Engineer: How does a small helical protein grip a surface where aromatic and aliphatic side chains lie among charged ones? That is the problem on the GATase cobBQ-type domain of cobyric acid synthase from Thermodesulfovibrio yellowstonii.

The target is PVKIVVLRLRYISNFNDFEPLRFEPDTELMYSLKKEDLLSADIIIIPGSKKTFEDLKLLRELKIDQTLRELAKNGVEIIGICGGFQMLGEKLIDPYMVESSLREFDGIGLLPVETLFYPEKITTQVEGCLCSEPSIKITGYEIHKGITYGHLGLFKITRTSMNQTLFDGIVCGNVWGTYIHGIFESDSL

The starting 91-residue minibinder is MSLEEYIRKFRSALEEAKRTGNAKEAIKALFALLYELYLYDSDSLNKVINRIGKEGIRELARTFVEATEGINLPEAIRLAFSILDKAEEVA

The predicted pose of the binder on its target:
Amino acid sequence: PVKIVVLRLRYISNFNDFEPLRFEPDTELMYSLKKEDLLSADIIIIPGSKKTFEDLKLLRELKIDQTLRELAKNGVEIIGICGGFQMLGEKLIDPYMVESSLREFDGIGLLPVETLFYPEKITTQVEGCLCSEPSIKITGYEIHKGITYGHLGLFKITRTSMNQTLFDGIVCGNVWGTYIHGIFESDSL
Amino acid sequence: MSLEEYIRKFRSALEEAKRTGNAKEAIKALFALLYELYLYDSDSLNKVINRIGKEGIRELARTFVEATEGINLPEAIRLAFSILDKAEEVA
């Protein structure tokens, strides 16, 4: 069975994102921050957070960021969703103090992206496809503050409330991230 | 709206900020430009970010903080125009 560990962040959001995974055959899903659980995982997921900087700070205090970097080197798949995607980047920049009193914070650094936080929130339904295999379709929604930049290209999506098409997410080896909530509802992922 | 139209809009905002000496508003105008491109023209945003570079964005953010604290007003406006000029080069 594939062992999936979702990091049990203090301020985890959208916890129902991962419930479809409980019903996948040959999978075990658990929520944990224990190093022993992480070391045995095939896939580690960093979920969204209501307080991204606080949860990233917690991960650093527990040295989980170091553990994730080592596990990525060893081929463990690491996935970041929304706030988790932001945490995987190189830097989080928050000049308006939208997320915390910190103006900037170093990310985990597993994805070559940065996030510039901005006071306005994007909330929209999305539909799209996987860029590497466009026959694989996705649907979901975005709820986030900030602009993530880098060479994005995991999904090609349309924001249905804005009728706008763009690229979302990035994959770098066995690490990937996306803003899209609900992507695990898709049977083909 | 085209990237040229966005740049013209925000260049006008920068000229007003320069005239009034309001460095905070100059930097806010640039962040607003980036955000509007993010919403409505993400291809242009990617080109602009690539031209400005990650360090340029980081410098803009640091300068915004300094401007809110009343530091380096002339430098903030010069940086804002420099970054807008880089964005215009990709239009």

Analyst: It has to cover the greasy groups on the target's strands and loops while leaving the charges with partners or water. Every structure and binding effect here is computed, with none measured.

Engineer: With that as the working design, what does p.Tyr38Asn/p.Ile52Leu/p.Leu79Lys/p.Phe81Ile do?

Analyst: It is predicted to bind far worse. Binder Tyr38, on helix 2, originally lies against target Ile122, His144 and Ile147 and hydrogen-bonds to His144 and Arg159. The candidate cannot be placed reliably. Losing the ring may be why, though the other mutations could disturb the fold.

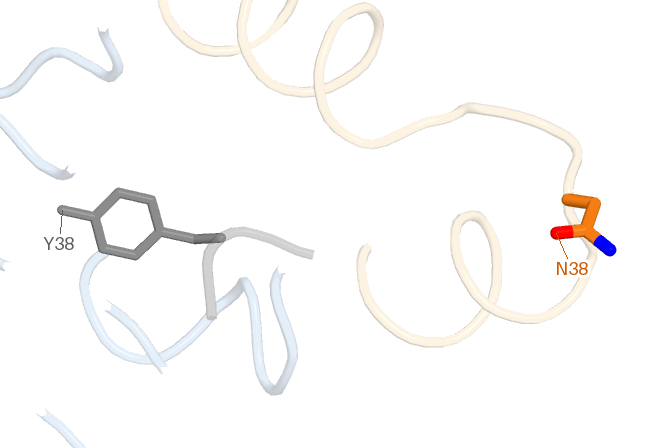
Close-up of p.Tyr38Asn with the old binder overlaid on the new pose, old side chain gray and new orange; target residues, blue elsewhere, are too distant to draw. These views use one predicted model apiece and draw its polar contacts as dashes; the description keeps to bonds found in a majority of the models.

Engineer: What about p.Ser42Gln, on helix 3?

Analyst: Predicted binding is essentially unchanged. Glutamine keeps serine's contact with target Leu166 and reaches the Phe167 backbone with a hydrogen bond. Binder Tyr38 meanwhile loses its bond to target His144 and its backbone bond to Arg159. The working design stays.

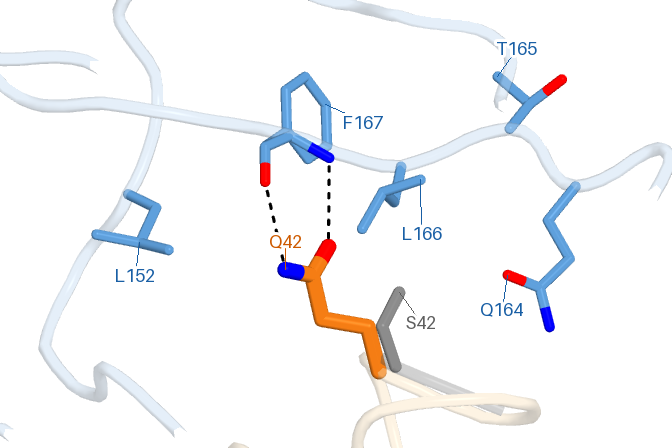
The p.Ser42Gln site with target Leu152, Leu166 and Phe167.

Engineer: And p.Tyr35His/p.Tyr38Asn/p.Asn50Lys/p.Leu73Lys?

Analyst: That candidate underperforms badly in silico, with no dependable docking arrangement. Binder Tyr35 normally covers target Tyr118, Glu120, Ile122 and Ile147, so both interface tyrosines shrink at once. That plausibly strips away packing, but the added lysines may share the blame.

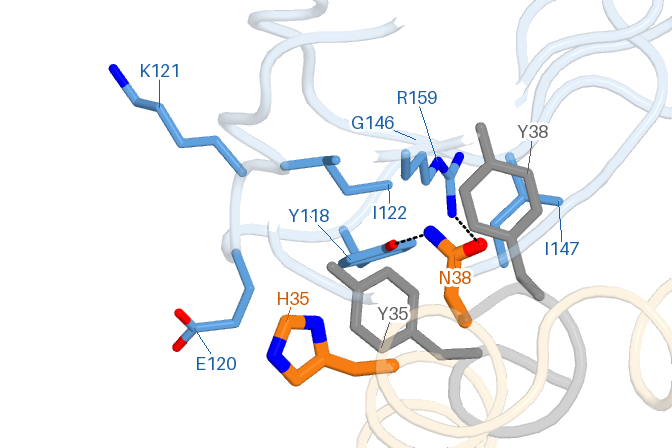
Mutations p.Tyr35His/p.Tyr38Asn with target Tyr118, Glu120, Ile122 and Ile147.

Engineer: How does p.Ile49Met fare?

Analyst: The modelled interaction holds about level. Either side chain rests on target Tyr149 from helix 3, suggesting that this ring accepts a branched or an unbranched hydrophobic partner. Isoleucine stays.

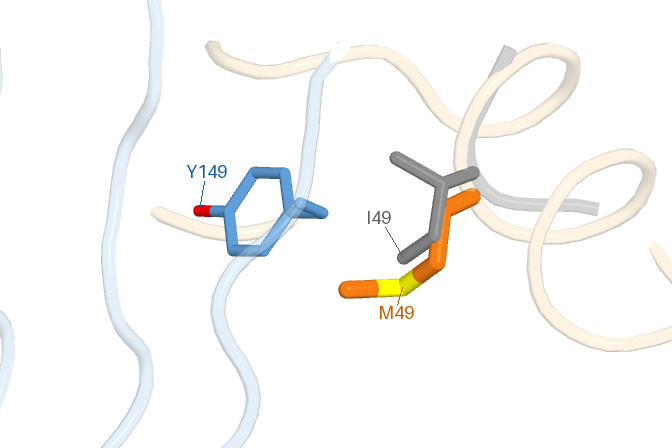
The p.Ile49Met site with target Tyr149.

Engineer: What comes of p.Ala32Val/p.Leu34Arg/p.Tyr35Leu/p.Tyr38Thr, all on helix 2?

Analyst: Predicted binding is sharply reduced, and the binder's placement becomes uncertain. Both tyrosine rings go, and a charge replaces Leu34, which grazes the target's hydrophobic Leu116 and Ile147. Any of these could hurt, and their effects cannot be separated.

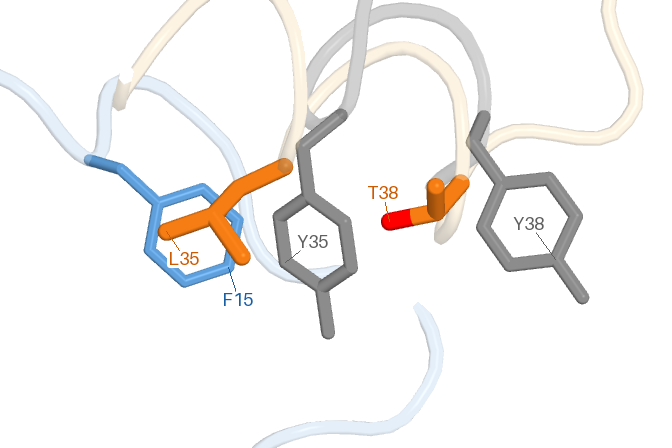
Mutations p.Tyr35Leu/p.Tyr38Thr with target Phe15, the old binder overlaid on the new pose.

Engineer: On helix 4, what does p.Lys54Thr change?

Analyst: It is predicted to bind about as well, so lysine stays. Threonine gives up the salt bridge to target Glu90, keeps touching Glu114 and adds Tyr149. Binder Arg62 also pairs with target Glu104, so the lost bridge seems dispensable or compensated.

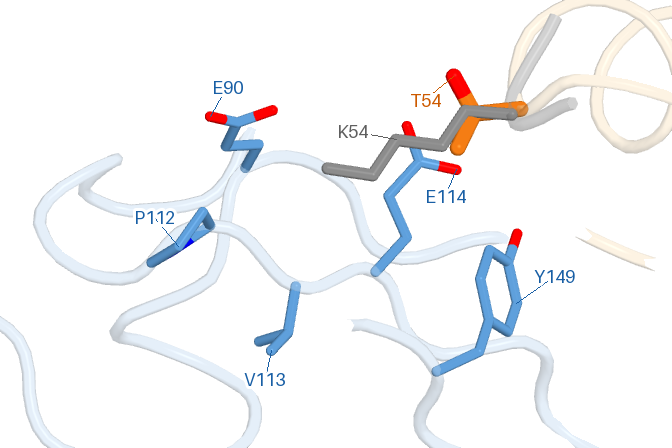
The p.Lys54Thr site with target Glu90, Glu114 and Tyr149.

Engineer: And p.Ser42Asn/p.Lys54Arg/p.Arg58Met/p.Val65Asp?

Analyst: The modelled interaction gets weaker. Binder Arg54 bridges to target Glu90 and Glu114, Asp65 pairs with target Arg103, and Asn42 still meets target Leu166. However, Met58 trades arginine's bridge to target Glu114 for contact with Ile93, and binder Phe31 leaves target Tyr118. No single culprit emerges, but new charge pairs evidently guarantee nothing.

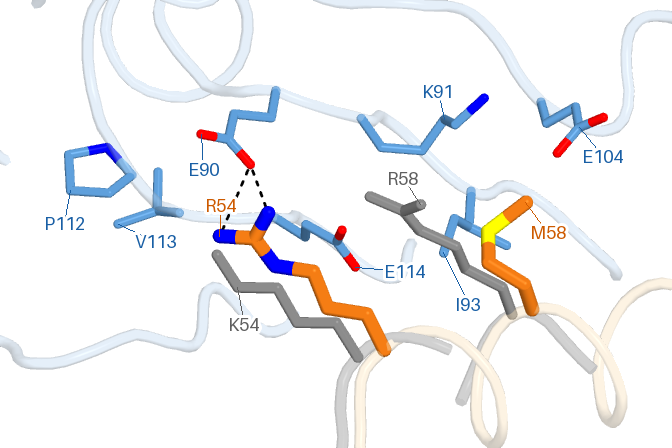
Mutations p.Lys54Arg/p.Arg58Met with target Glu90, Lys91, Ile93 and Glu114.

Engineer: What happens with p.Tyr38Arg/p.Ile49Phe/p.Arg58Asp?

Analyst: It is predicted to bind much worse, without a trustworthy pose. Arginine puts a charge where tyrosine covers the target isoleucines, phenylalanine adds bulk by target Tyr149, and aspartate may repel target Glu114, the former partner of Arg58. These are inferences from the old contacts, and the starting sequence remains the working design.

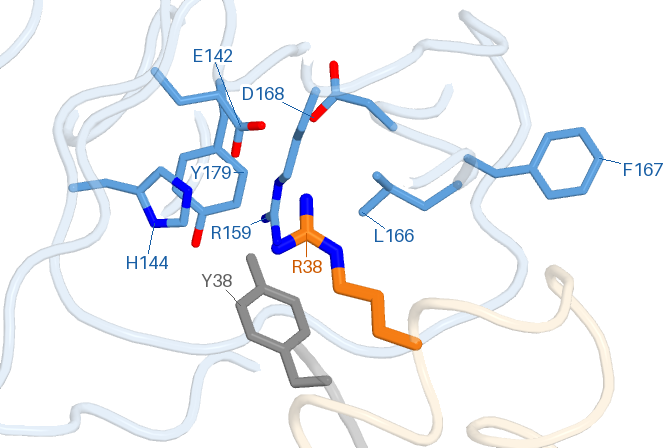
The p.Tyr38Arg site with target Glu142, His144, Arg159 and Asp168.

Engineer: How about p.Leu39Ile, on helix 2?

Analyst: It performs about the same in silico. Isoleucine keeps the contact with target Ile122 and the backbone hydrogen bond to Gln164 but lets go of Met162, which therefore looks like a minor partner. Leucine stays.

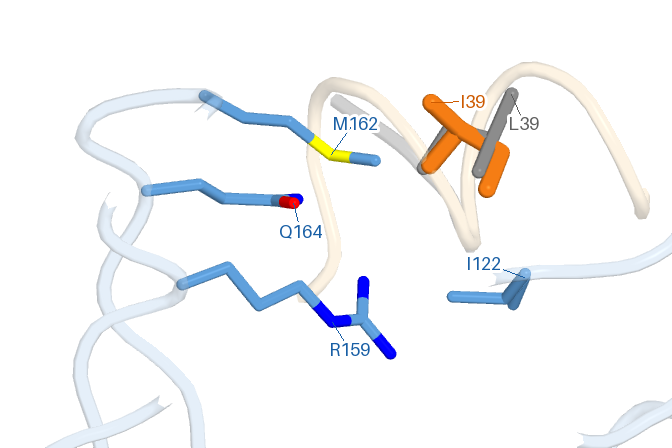
The p.Leu39Ile site with target Ile122, Met162 and Gln164.

Engineer: And p.Lys28Gly/p.Tyr40Asn/p.Ile83Ala?

Analyst: Predicted binding is improved, and this becomes the working design. On helix 2, Asn40 hydrogen-bonds to target Gln164, which tyrosine only brushes, while Gly28 surrenders most of lysine's contact with target Tyr96. Ala83 has no lasting target partner. Binder Arg62 gains a bridge to target Glu104, and Val65 reaches target Pro95. Smaller side chains may let the helices settle differently, but no mutation earns the credit alone.

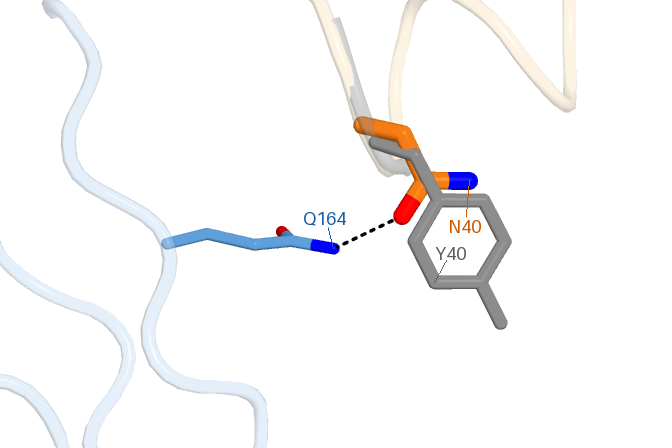
The p.Tyr40Asn site with target Gln164.

Engineer: What does p.Ser42Gln do in this background?

Analyst: Again, predicted binding is about unchanged. Serine only skims target Leu166, whereas glutamine lies against Leu166 and Phe167 and bonds to the latter's backbone. Removing water from the amide may cost what that bond returns. Serine stays.

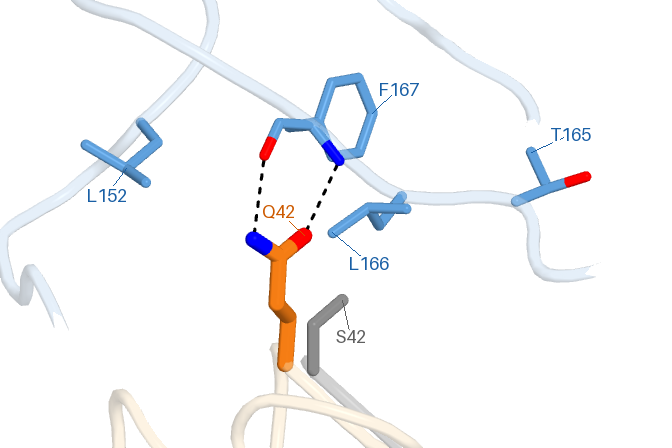
The p.Ser42Gln site with target Thr165, Leu166 and Phe167.

Engineer: What of p.Tyr35Asn/p.Asn40Tyr/p.Glu69Arg?

Analyst: The candidate roughly ties in silico and is not kept. Asn35 still touches target Tyr118 and hydrogen-bonds to Glu120, but loses Ile147. Tyr40 swaps a hydrogen bond for packing against target Met162 and Gln164, and Arg69 forfeits glutamate's bridge to target Arg103. Gains may offset losses, but in this combination position 35 manages without a ring.

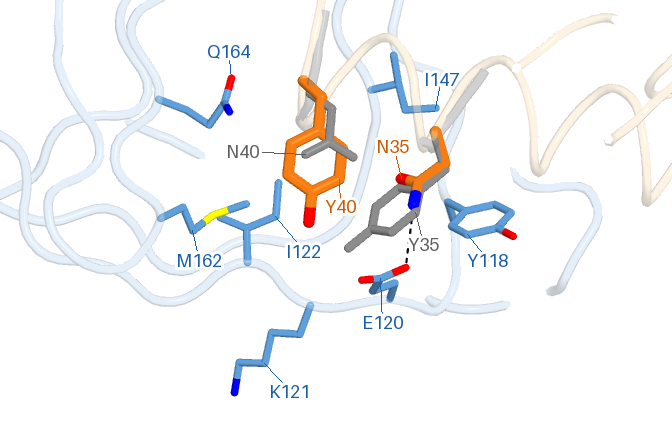
Mutations p.Tyr35Asn/p.Asn40Tyr with target Tyr118, Glu120, Met162 and Gln164.

Engineer: How does p.Phe10Tyr/p.Ser12Ala/p.Ser42Gln/p.Asn50Asp fare?

Analyst: It outperforms the working design in silico and replaces it. On helix 3, Asp50 hydrogen-bonds to target His151, where asparagine has no stable contact, and binder Asn46 joins it against that ring. Gln42 bonds to the target Phe167 backbone again. A carboxylate suits histidine, and glutamine alone is neutral, so Asp50 is a plausible contributor. It is not isolated, though, and the helix 1 mutations could act indirectly.

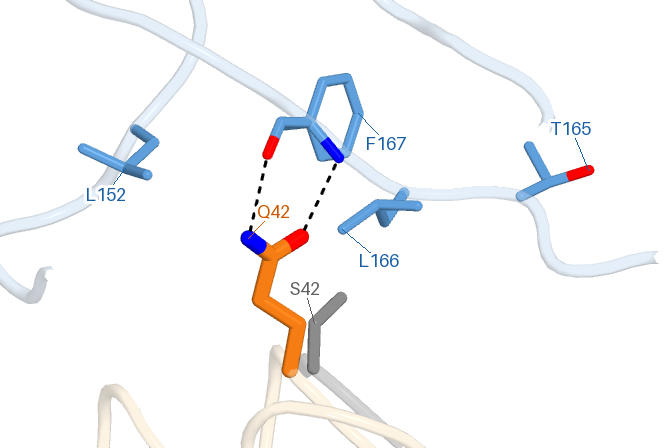
The p.Ser42Gln site with target Leu152, Leu166 and Phe167.

Engineer: And p.Thr68Ser, on helix 4?

Analyst: The modelled interaction gets slightly stronger, so serine is carried forward. The mutation removes a methyl group, but neither residue consistently touches the target, and the contacts do not explain the gain.

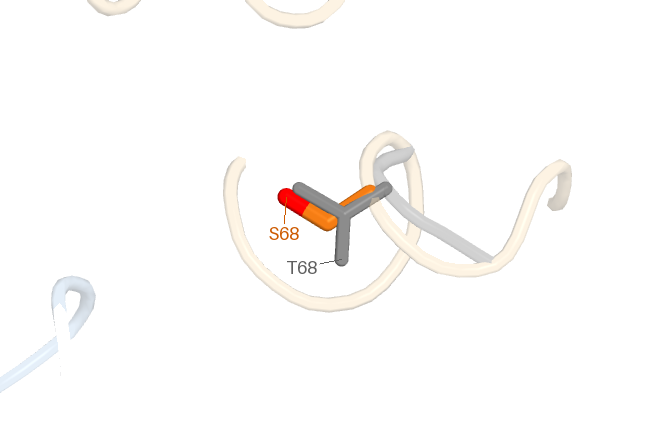
The p.Thr68Ser site, with no target residue near enough to draw.

Engineer: What does p.Ala32Met do?

Analyst: Predicted binding hardly moves. Methionine extends from helix 2 onto target Tyr118, which alanine scarcely reaches, while binder Val65 loses contact with target Arg103. The extra hydrophobic reach brings no apparent net benefit, and alanine stays.

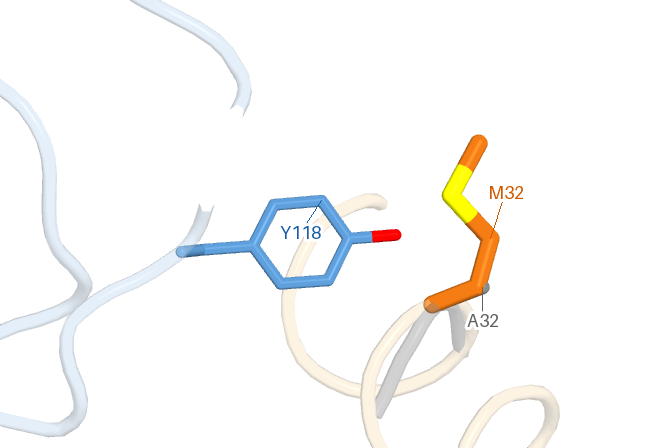
The p.Ala32Met site with target Tyr118.

Engineer: And p.Gln42Ser/p.Gly56Ser/p.Leu84Met?

Analyst: It is predicted to bind about equally and is not adopted. Ser42 loses the bond to the target Phe167 backbone, while positions 56 and 84 remain without regular partners. Binder Tyr35 and Leu39 pick up target Ile122 and Met162, respectively. Glutamine at 42 again looks optional.

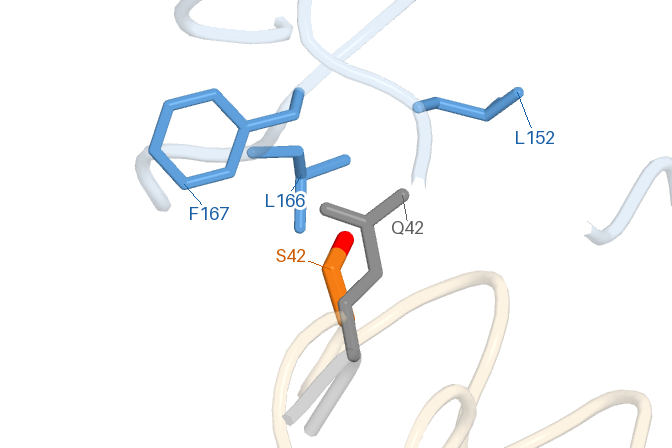
The p.Gln42Ser site with target Leu152, Leu166 and Phe167.

Engineer: Which design is best overall?

Analyst: The working design, carrying p.Phe10Tyr/p.Ser12Ala/p.Lys28Gly/p.Tyr40Asn/p.Ser42Gln/p.Asn50Asp/p.Thr68Ser/p.Ile83Ala. It is predicted to bind far better than the start, with a confidently modelled interface.

Its sequence is MSLEEYIRKYRAALEEAKRTGNAKEAIGALFALLYELYLNDQDSLNKVIDRIGKEGIRELARTFVEASEGINLPEAIRLAFSALDKAEEVA

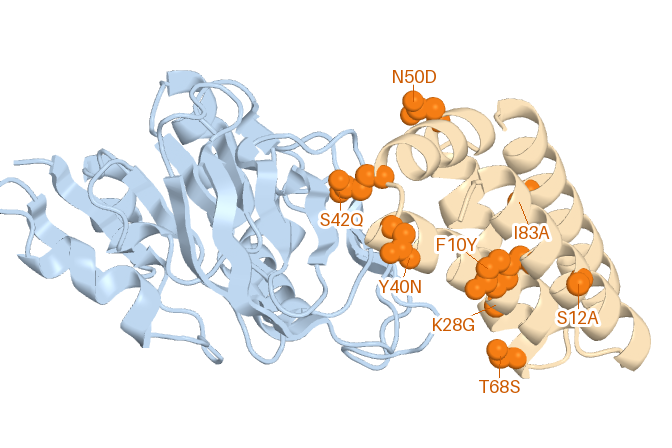
The whole final complex, target pale blue and binder pale orange, with side chains that differ from the start as orange spheres.

Engineer: So what does this target want from a binder?

Analyst: The predictions favor an aromatic face on helix 2, with Phe31 over target Pro95, Tyr96, Leu116 and Tyr118, and Tyr38 against target Ile122, Ile147 and His144. Position 35 seems more forgiving. Hydrophobic residues at binder positions 49 and 57 cover target Tyr149, while 61, 64 and 65 surround target Pro95. The roles of 31, 57, 61 and 64 rest on contacts alone.

Around that core, they favor short polar side chains, Asn40 for target Gln164 and Asp50 for target His151, although each arrives alongside other mutations. On helix 4, basic residues at 54, 58 and 62 face target glutamates, and Glu69 faces target Arg103.

Above all, the predictions argue against replacing Tyr38: every candidate that does so fares far worse, though none changes it alone. Both candidates lacking Arg58 also underperform, with the same caveat. Longer side chains at 32 or 42 add contacts, but by themselves leave predicted binding about where it is.